# Substitutions in a minibinder against a DUF7344 domain-containing protein

The target is a DUF7344 domain-containing protein from Natronolimnobius baerhuensis.

Target sequence: MTEVDTVDMVFEALADHRRRELCAYLASKSDTVEITAILSHFEQRQSTTPDGGHPRARFKIELHHVHLPLLDDADIVEYTPQSKQISPDRHFDVAEALLETTTEQELIAR

Starting binder sequence: SKKNIKKEIFRYYRKGDWKKMRKKLYDMIESVLDNLDELSKEIVEALKEAIEAVKEMIKEAKKKKEPKRNIRRLERLLEYLEEFLKYVEEKAA

Backbone model:
């Protein structure tokens, strides 16, 4: 895989603000996190959103079946359903660098 | 379309375009989540067909002696889909 292919793969995995926030959260921890810690983090931030009644249930399902699998596919994180733990993988540094060196506006405007 | 999900994802897999194959599956999951209040037999059957396709991909990948990392990724995908089907079937009950 070339450097261009790696950057494209990481950009596509980061094309969702929730996945970008998840990566930023992982960077702040510098180690393996439990999925329950991720759920608590997003619950605090979503508590101000007037949602119709299932925001935690919906996000929990999406986290397990969409977000973590997409980040794992890109080698940004390692995640298995059995462990319920998430840790940075070999492309995490690329993801972190992309988040740090570009603003949300510059990333979107591309 | 729902009736084409198995054929479509298997075609992407065989062409080596696993990114499009996985994206199609994740888009299907999000679409199902958007329509939980109006689940249909067609949606549940499409999900079951996607699961069967991934099972066939795993068998083919093992036969071709794909790298262990690739086989494990397909096995994880199968786990994710089966857990999701269980969730969907509980919601439909």
């Amino acid at each position: 895989m070339t450097e261009v292919d790696t950057v494209d793969m990481v950009f596509e995995a980061l094309a969702d603000h929730r996945r970008r926030e998840l990566c930023a959260y992982l960077a702040s921890k510098s180690d393996t996190v439990e999925i329950t810690a991720i759920l608590s983090h997003f619950e605090q931030r979503q508590s101000t959103t007037p949602d119709g009644g299932h925001p935690r249930a919906r996000f929990k399902i999406e986290l397990h079946h969409v977000h973590l699998p997409l980040l794992d596919d890109a080698d940004i994180v390692e995640y298995t359903p059995q462990s319920k733990q998430i840790s940075p993988d070999r492309h995490f540094d690329v993801a972190e660098a992309l988040l740090e060196t570009t603003t949300e506006q510059e990333l979107i405007a591309r | 379309s729902k009736k084409n999900i198995k054929k479509e994802i298997f075609r992407y897999y065989r062409k080596g375009d696993w990114k499009k194959m996985r994206k199609k599956l994740y888009d299907m999951i999000e679409s199902v989540l958007d329509n939980l209040d109006e689940l249909s037999k067609e949606i549940v059957e499409a999900l079951k067909e996607a699961i069967e396709a991934v099972k066939e991909m795993i068998k083919e990948a093992k036969k071709k002696k794909e790298p262990k990392r690739n086989i494990r990724r397909l096995e994880r995908l199968l786990e994710y889909l089966e857990e999701f089907l269980k969730y969907v079937e509980e919601k439909a009950a």

All structures here are computed, as is every verdict on whether a substitution helps, hurts or preserves binding; nothing is measured.

## Trial 1: Y80M

Y80M pushes predicted binding downward. In the binder's fourth helix, Tyr80 rests against the target's Pro69, Tyr79 and Pro81, whereas Met80 touches only His65. The flexible, nonpolar methionine seems to gain too little there to repay the lost ring contacts. The starting design remains the incumbent.

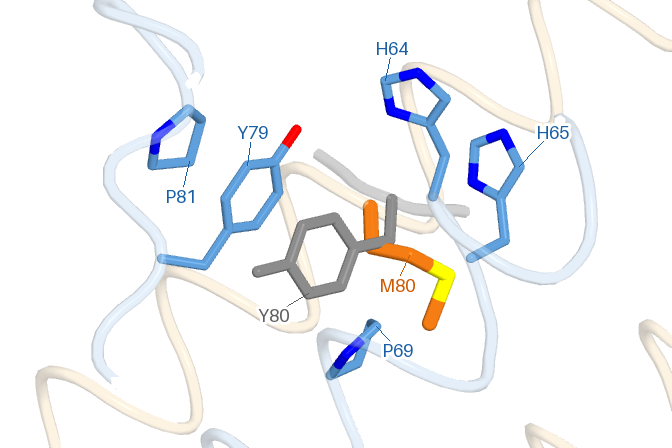
Y80M beside the target's His65, Pro69, Tyr79 and Pro81, with the old side chain in gray, the new one in orange and target residues in blue. The close-ups each come from a single predicted structure, whose polar contacts are dashed; a bond that most other predictions lack is treated as absent in the text.

## Trial 2: L33D

With L33D, the binder is predicted to hold the target far more loosely than the incumbent does. Leu33, in the binder's second helix, lies against the target's Arg58 and Ile61, and the variant cannot be placed reliably. Aspartate might seem a partner for the arginine, but it probably puts a charge where nonpolar contact is needed. Leu33 stays.

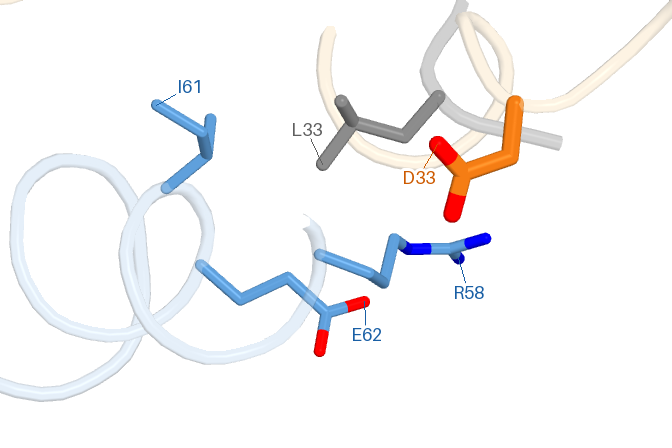
L33D laid onto the earlier design's pose, near the target's Arg58, Ile61 and Glu62.

## Trial 3: R22H/R76W

For R22H/R76W, computed binding is much lower. The binder's Arg22, in helix 2, forms a salt bridge with the target's Asp73. Its Arg76, in helix 4, bridges to the target's Asp72 and Glu78, hydrogen bonds to the Tyr79 backbone and touches Thr80.

The variant has no dependable binding geometry. Removing two positive charges from an acidic surface is a likely cause, though this trial cannot divide the blame. Both arginines are retained.

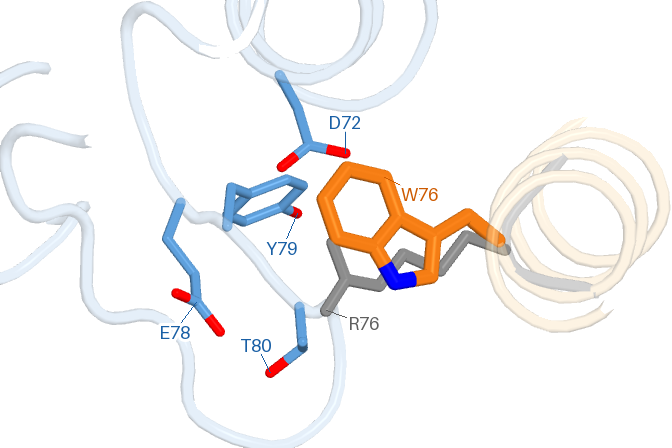
R76W overlaid on the earlier design's pose, with the target's Asp72, Glu78, Tyr79 and Thr80.

## Trial 4: L33Y

Against the target, the L33Y variant is expected to perform far worse than the incumbent. How it would dock is uncertain. Tyrosine offers plenty of nonpolar surface, but its rigid ring may be too bulky for the space the binder's Leu33 fills beside the target's Arg58 and Ile61. The substitution is dropped.

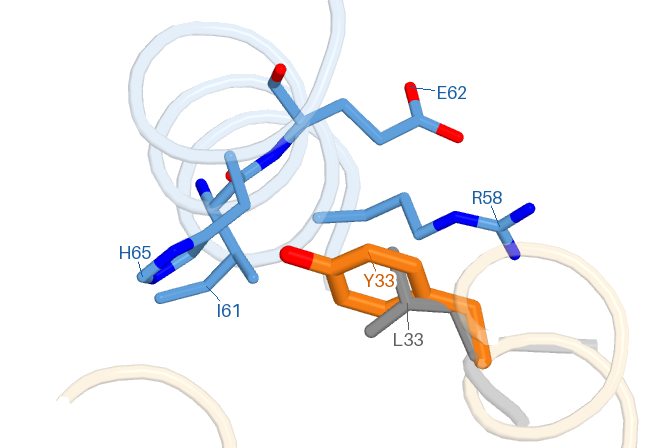
L33Y superimposed on the earlier design's pose, among the target's Arg58, Ile61, Glu62 and His65.

## Trial 5: F84Y

Swapping in F84Y leaves a much weaker predicted binder. Phe84, in the binder's helix 4, sits against the target's His65, and with tyrosine no trustworthy complex emerges. The only addition is a hydroxyl, which suggests that the site lacks either room for it or a hydrogen-bond partner. Phe84 is kept.

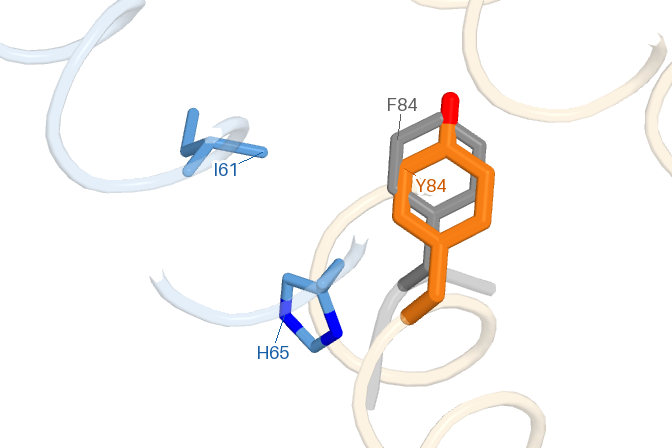
F84Y next to the target's Ile61 and His65.

## Trial 6: F84Q

F84Q sends modelled binding sharply downward. Glutamine replaces the binder ring that meets the target's His65 with a flexible amide, and the variant's placement is unreliable. Since a smaller polar side chain also does badly, the position appears to need a nonpolar face. The incumbent is unchanged.

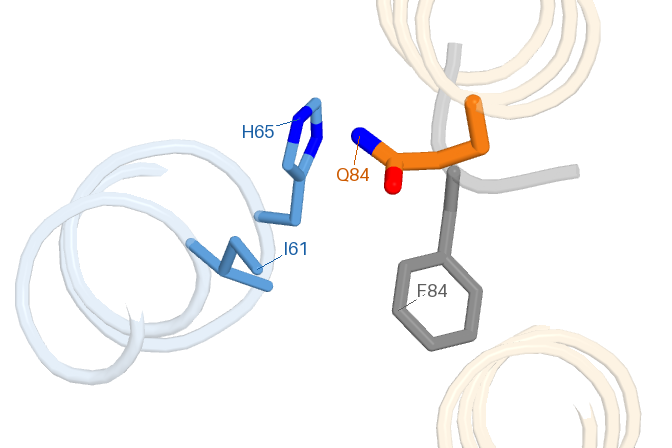
F84Q with the target's Ile61 and His65.

## Trial 7: Y26P

The Y26P variant is predicted to be a far looser binder than the incumbent. Tyr26, in the binder's helix 2, covers the target's Pro69 and Leu70 and hydrogen bonds to Asp73. The proline variant yields no convincing complex. Proline has neither the aromatic ring nor the hydroxyl, and lacking a backbone NH, it may also distort the helix. Tyr26 stays.

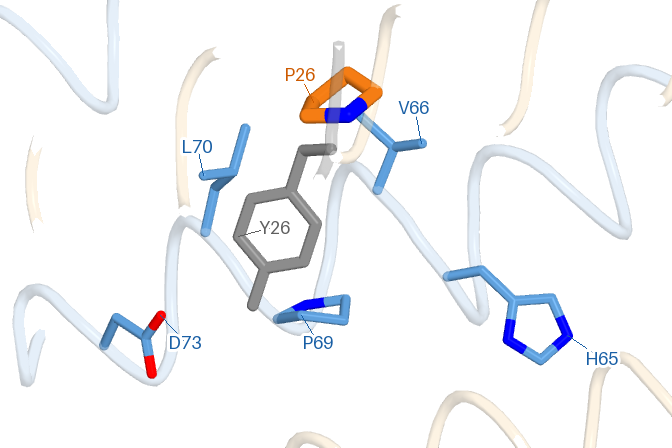
Y26P facing the target's Val66, Pro69, Leu70 and Asp73.

## Trial 8: R76A

For R76A, predicted binding is far lower. Alanine cannot make the salt bridges from the binder's Arg76 to the target's Asp72 and Glu78, or the hydrogen bond to the Tyr79 backbone, and the docking becomes uncertain. Losing this arginine is enough by itself for a large drop, which could also account for trial 3. Arg76 is retained.

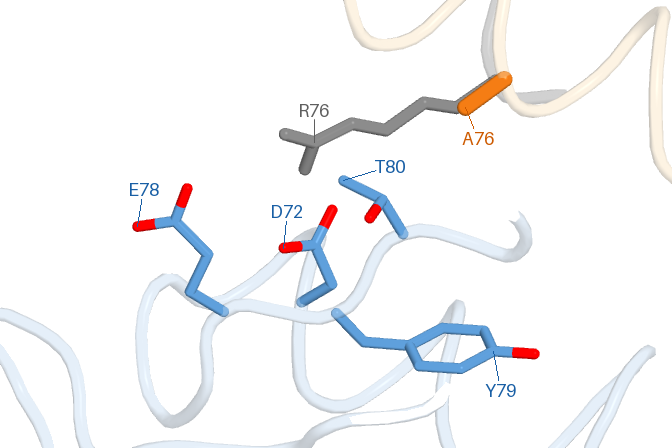
R76A placed on the earlier design's pose, near the target's Asp72, Glu78, Tyr79 and Thr80.

## Trial 9: K19N

In the predictions, the K19N variant performs better than the incumbent. Lys19, in the binder's helix 2, forms a salt bridge with the target's Glu12. Asn19 gives that up and touches the target's Met9, while the binder's Tyr26 adds close contact with the target's Asp73.

An exposed salt bridge can be worth little, and the shorter side chain may let the helix settle better, though the contacts do not establish this. K19N is carried forward in the new incumbent.

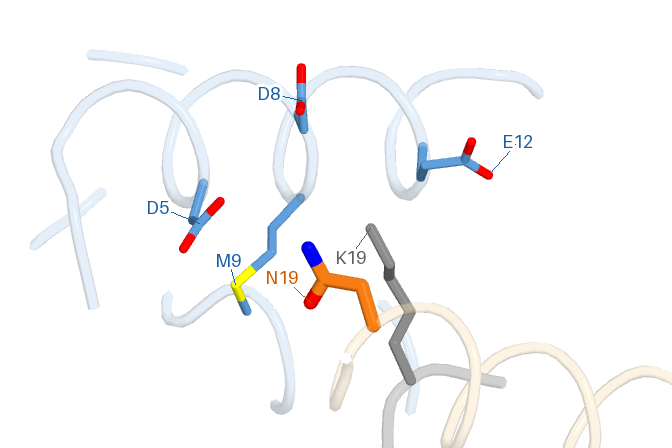
K19N beside the target's Asp5, Asp8, Met9 and Glu12.

## Trial 10: Y26M

Introducing Y26M is expected to weaken binding. The binder's Tyr26 touches the target's Pro69, Leu70 and Asp73 and hydrogen bonds to the last, whereas Met26 reaches only Leu70.

The binder's Trp18 picks up a hydrogen bond to the target's Asp73, and its Arg22 a salt bridge to Glu12. However, its Asn19 leaves the target's Met9, and its Arg73 loses bonds to Asp72. The rearrangement apparently cannot replace a ring and hydroxyl working together, and Tyr26 stays.

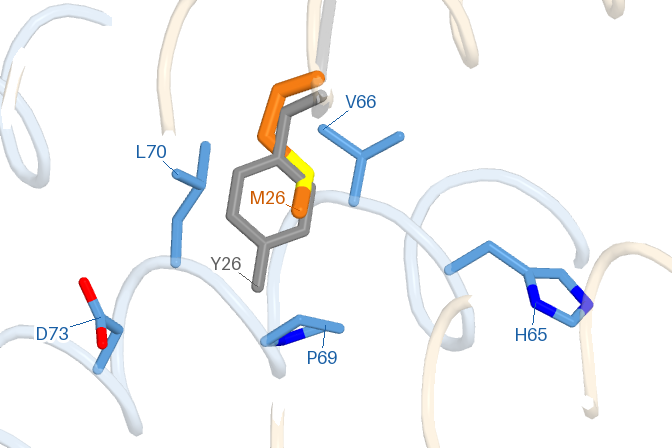
Y26M with the target's Val66, Pro69, Leu70 and Asp73.

## Trial 11: Y87V

Y87V moves computed binding downward. Tyr87, in the binder's helix 4, leans on the target's Ile61, while Val87 only grazes Ile61 and His65. Valine is probably too short to cover this spot. Small gains elsewhere, such as the binder's Ile29 meeting the target's Val66, come with the loss of bonds from the binder's Arg73 to the target's Asp72. Tyr87 is kept.

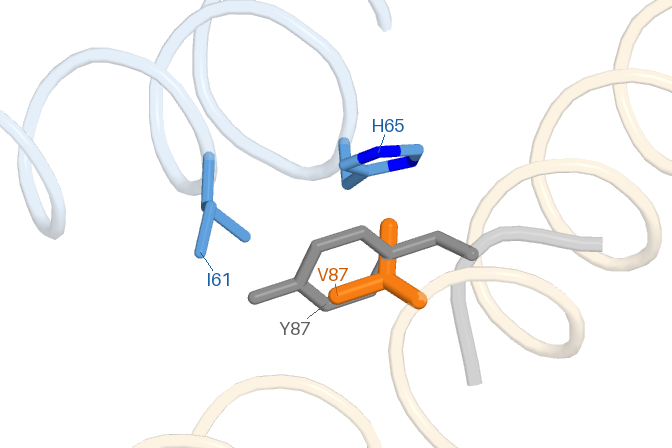
Y87V near the target's Ile61 and His65.

## Trial 12: R22F

R22F gives a looser predicted binder than the incumbent. The binder's Phe22 still touches the target's Asp73 but cannot form arginine's salt bridge. The binder's Arg73 also loses its links to the target's Asp72 and Asp75. Contact alone seems insufficient on this acidic stretch without a complementary charge, and Arg22 remains.

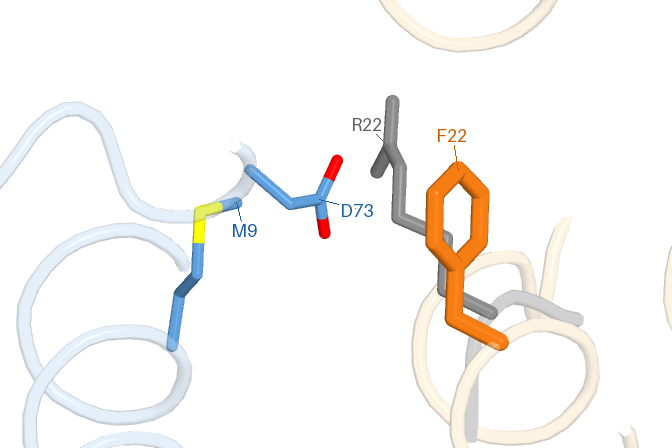
R22F beside the target's Met9 and Asp73.

## Trial 13: R73E

For R73E, expected binding is much lower. In the incumbent, Arg73 of the binder's helix 4 forms salt bridges with the target's Asp72 and Asp75 and hydrogen bonds to the Asp72 backbone. The glutamate variant finds no reliable position on the target, most likely because reversing the charge turns attraction into repulsion. It is set aside.

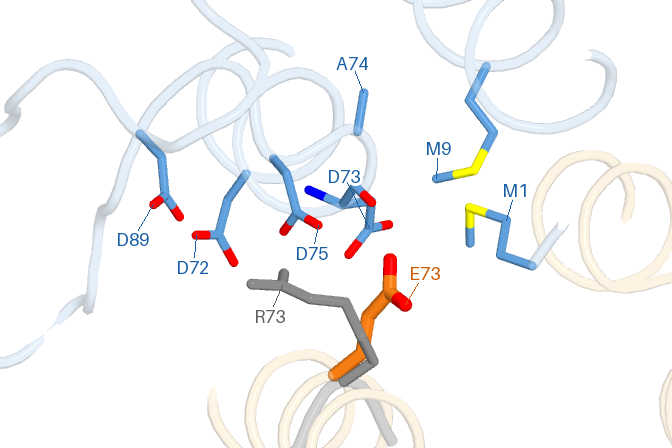
R73E laid onto the earlier design's pose, near the target's Asp72, Asp73, Asp75 and Asp89.

## Trial 14: Y80N

The Y80N variant is predicted to outperform the incumbent. Here the binder's Tyr80 touches the target's Pro69, Asp72, Tyr79 and Pro81, with hydrogen bonds to Asp72 and the Tyr79 backbone. Asn80 instead nestles against the target's His65 and hydrogen bonds to both its side chain and its backbone.

The binder's Ile29 gains contact with the target's His65 and Val66, and its Glu30 a salt bridge to Arg58. Salt bridges from the binder's Arg73 to the target's Asp72, and from Arg76 to Glu78, are lost. Methionine also reached His65 in trial 1, so the likely advantage is the short amide's hydrogen bonding. Y80N joins K19N in the incumbent.

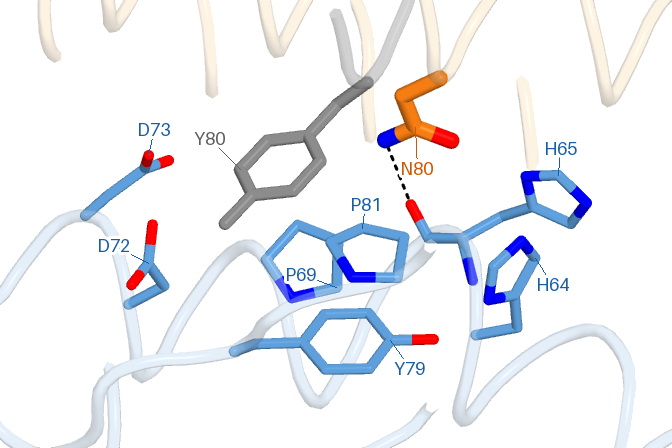
Y80N among the target's His65, Pro69, Asp72, Tyr79 and Pro81.

## Trial 15: F84H

Swapping in F84H makes for a far weaker binder in the predictions. The binder's Phe84 now touches both Ile61 and His65 of the target, and the histidine variant cannot be docked with any certainty. Histidine keeps a ring but adds polarity, the feature it shares with tyrosine and glutamine. This points again to a nonpolar site, and Phe84 stays.

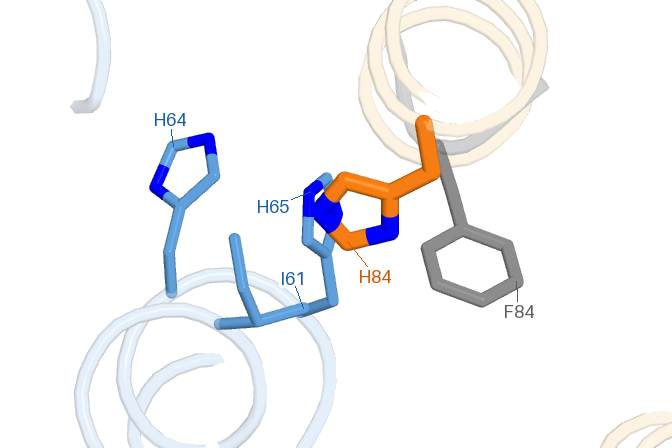
F84H overlaid on the earlier design's pose, with the target's Ile61, His64 and His65.

## Trial 16: L33V

L33V leaves predicted binding about where it is. The binder's Leu33 touches the target's Ile61, whereas Val33 touches Arg58 and Glu62. The binder's Glu30 and Asp34 lose their salt bridges to the target's Arg58. Glu30 pairs with the target's Arg18 instead, and both binder acids come near acidic target residues.

Unlike aspartate or tyrosine, a compact aliphatic side chain seems to be tolerated. With no clear gain, the incumbent keeps Leu33.

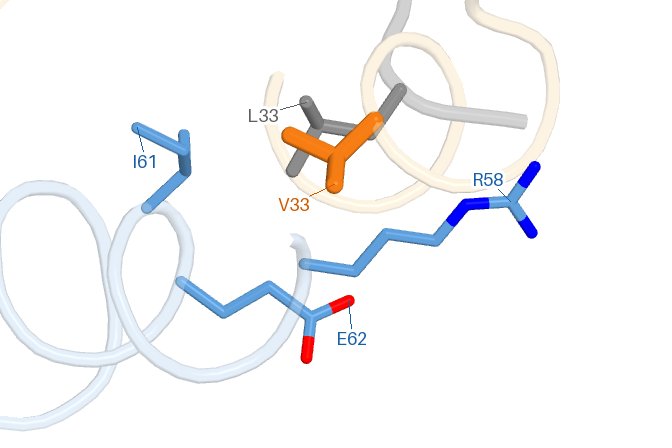
L33V next to the target's Arg58, Ile61 and Glu62.

## Trial 17: W18R/K23Y

W18R/K23Y yields a tighter predicted binder than the incumbent. Both positions lie in the binder's helix 2, and neither holds a lasting target contact beforehand. Arg18 still has none, but Tyr23 lies against the target's Glu12 and Leu70 and hydrogen bonds to the Ala13 backbone. The binder's Asn19 loses touch with the target's Met9, and its Arg73 loses close packing with the target's Asp73.

Tyr23 plausibly extends the interface, while Arg18 could add long-range attraction to an acidic target. Neither is tested alone, so the credit belongs to the pair, and both are carried forward.

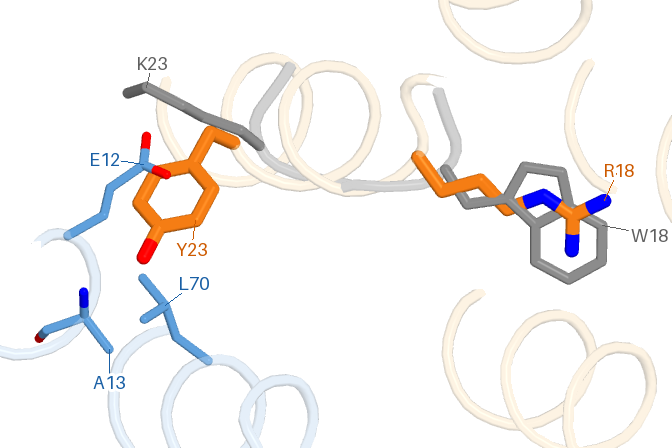
W18R/K23Y with the target's Glu12, Ala13 and Leu70.

## Trial 18: N19F/Y26F

For N19F/Y26F, modelled binding is far lower. The binder's Asn19 hydrogen bonds to the target's Glu12 in the incumbent, and Phe19 instead spreads over Met9, Glu12, Ala13 and Leu70. The binder's Phe26 keeps contact with the target's Val66 and Leu70 but loses Pro69 and the hydrogen bond to Asp73.

The binder's Tyr23 also loses its hold on the target's Glu12 and Ala13, although its Arg73 gains a salt bridge to the target's Asp73. Crowding of Tyr23 by Phe19 and the missing hydroxyl at position 26 are both possible causes, and the trial cannot separate them. Neither substitution is kept.

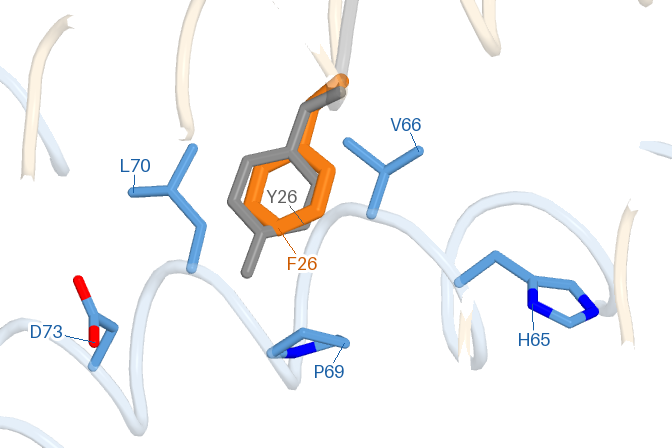
Y26F facing the target's Val66, Pro69, Leu70 and Asp73.

## The resulting design

The best design overall carries W18R/K19N/K23Y/Y80N. It is predicted to bind far better than the starting design, and its interface is modelled with confidence.

Final binder sequence: SKKNIKKEIFRYYRKGDRNKMRYKLYDMIESVLDNLDELSKEIVEALKEAIEAVKEMIKEAKKKKEPKRNIRRLERLLENLEEFLKYVEEKAA

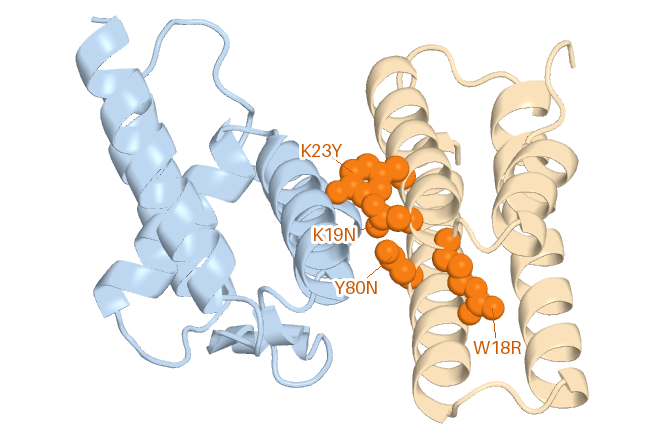
The final complex, with the target in pale blue, the binder in pale orange and side chains that differ from the start as orange spheres.

## What the target wants from a binder

The predictions favor a binder whose helices 2 and 4 combine charge pairing with closely fitted nonpolar contacts. Arginines at binder positions 22, 73 and 76 meet the target's Asp73, Asp75 and Asp72 respectively, and every variant that removes one fares worse.

Around the target's Ile61 and His65, the preferred binder residues are phenylalanine at 84, a large side chain such as tyrosine at 87, and leucine or valine at 33. Binder Tyr26 covers the target's Val66, Pro69 and Leu70 while hydrogen bonding to Asp73.

Short amides are favored at binder positions 80 and 19, where asparagines hydrogen bond to the target's His65 and Glu12. Binder Tyr23 adds contact with the target's Glu12, Ala13 and Leu70, though its predicted benefit is seen only together with Arg18.

The predictions disfavor polar groups at binder position 84, aspartate or a bulky ring at 33, valine at 87, methionine at 80, and proline or methionine at 26. They also argue against paired phenylalanines at 19 and 26, and against a negative charge facing the target's aspartate cluster.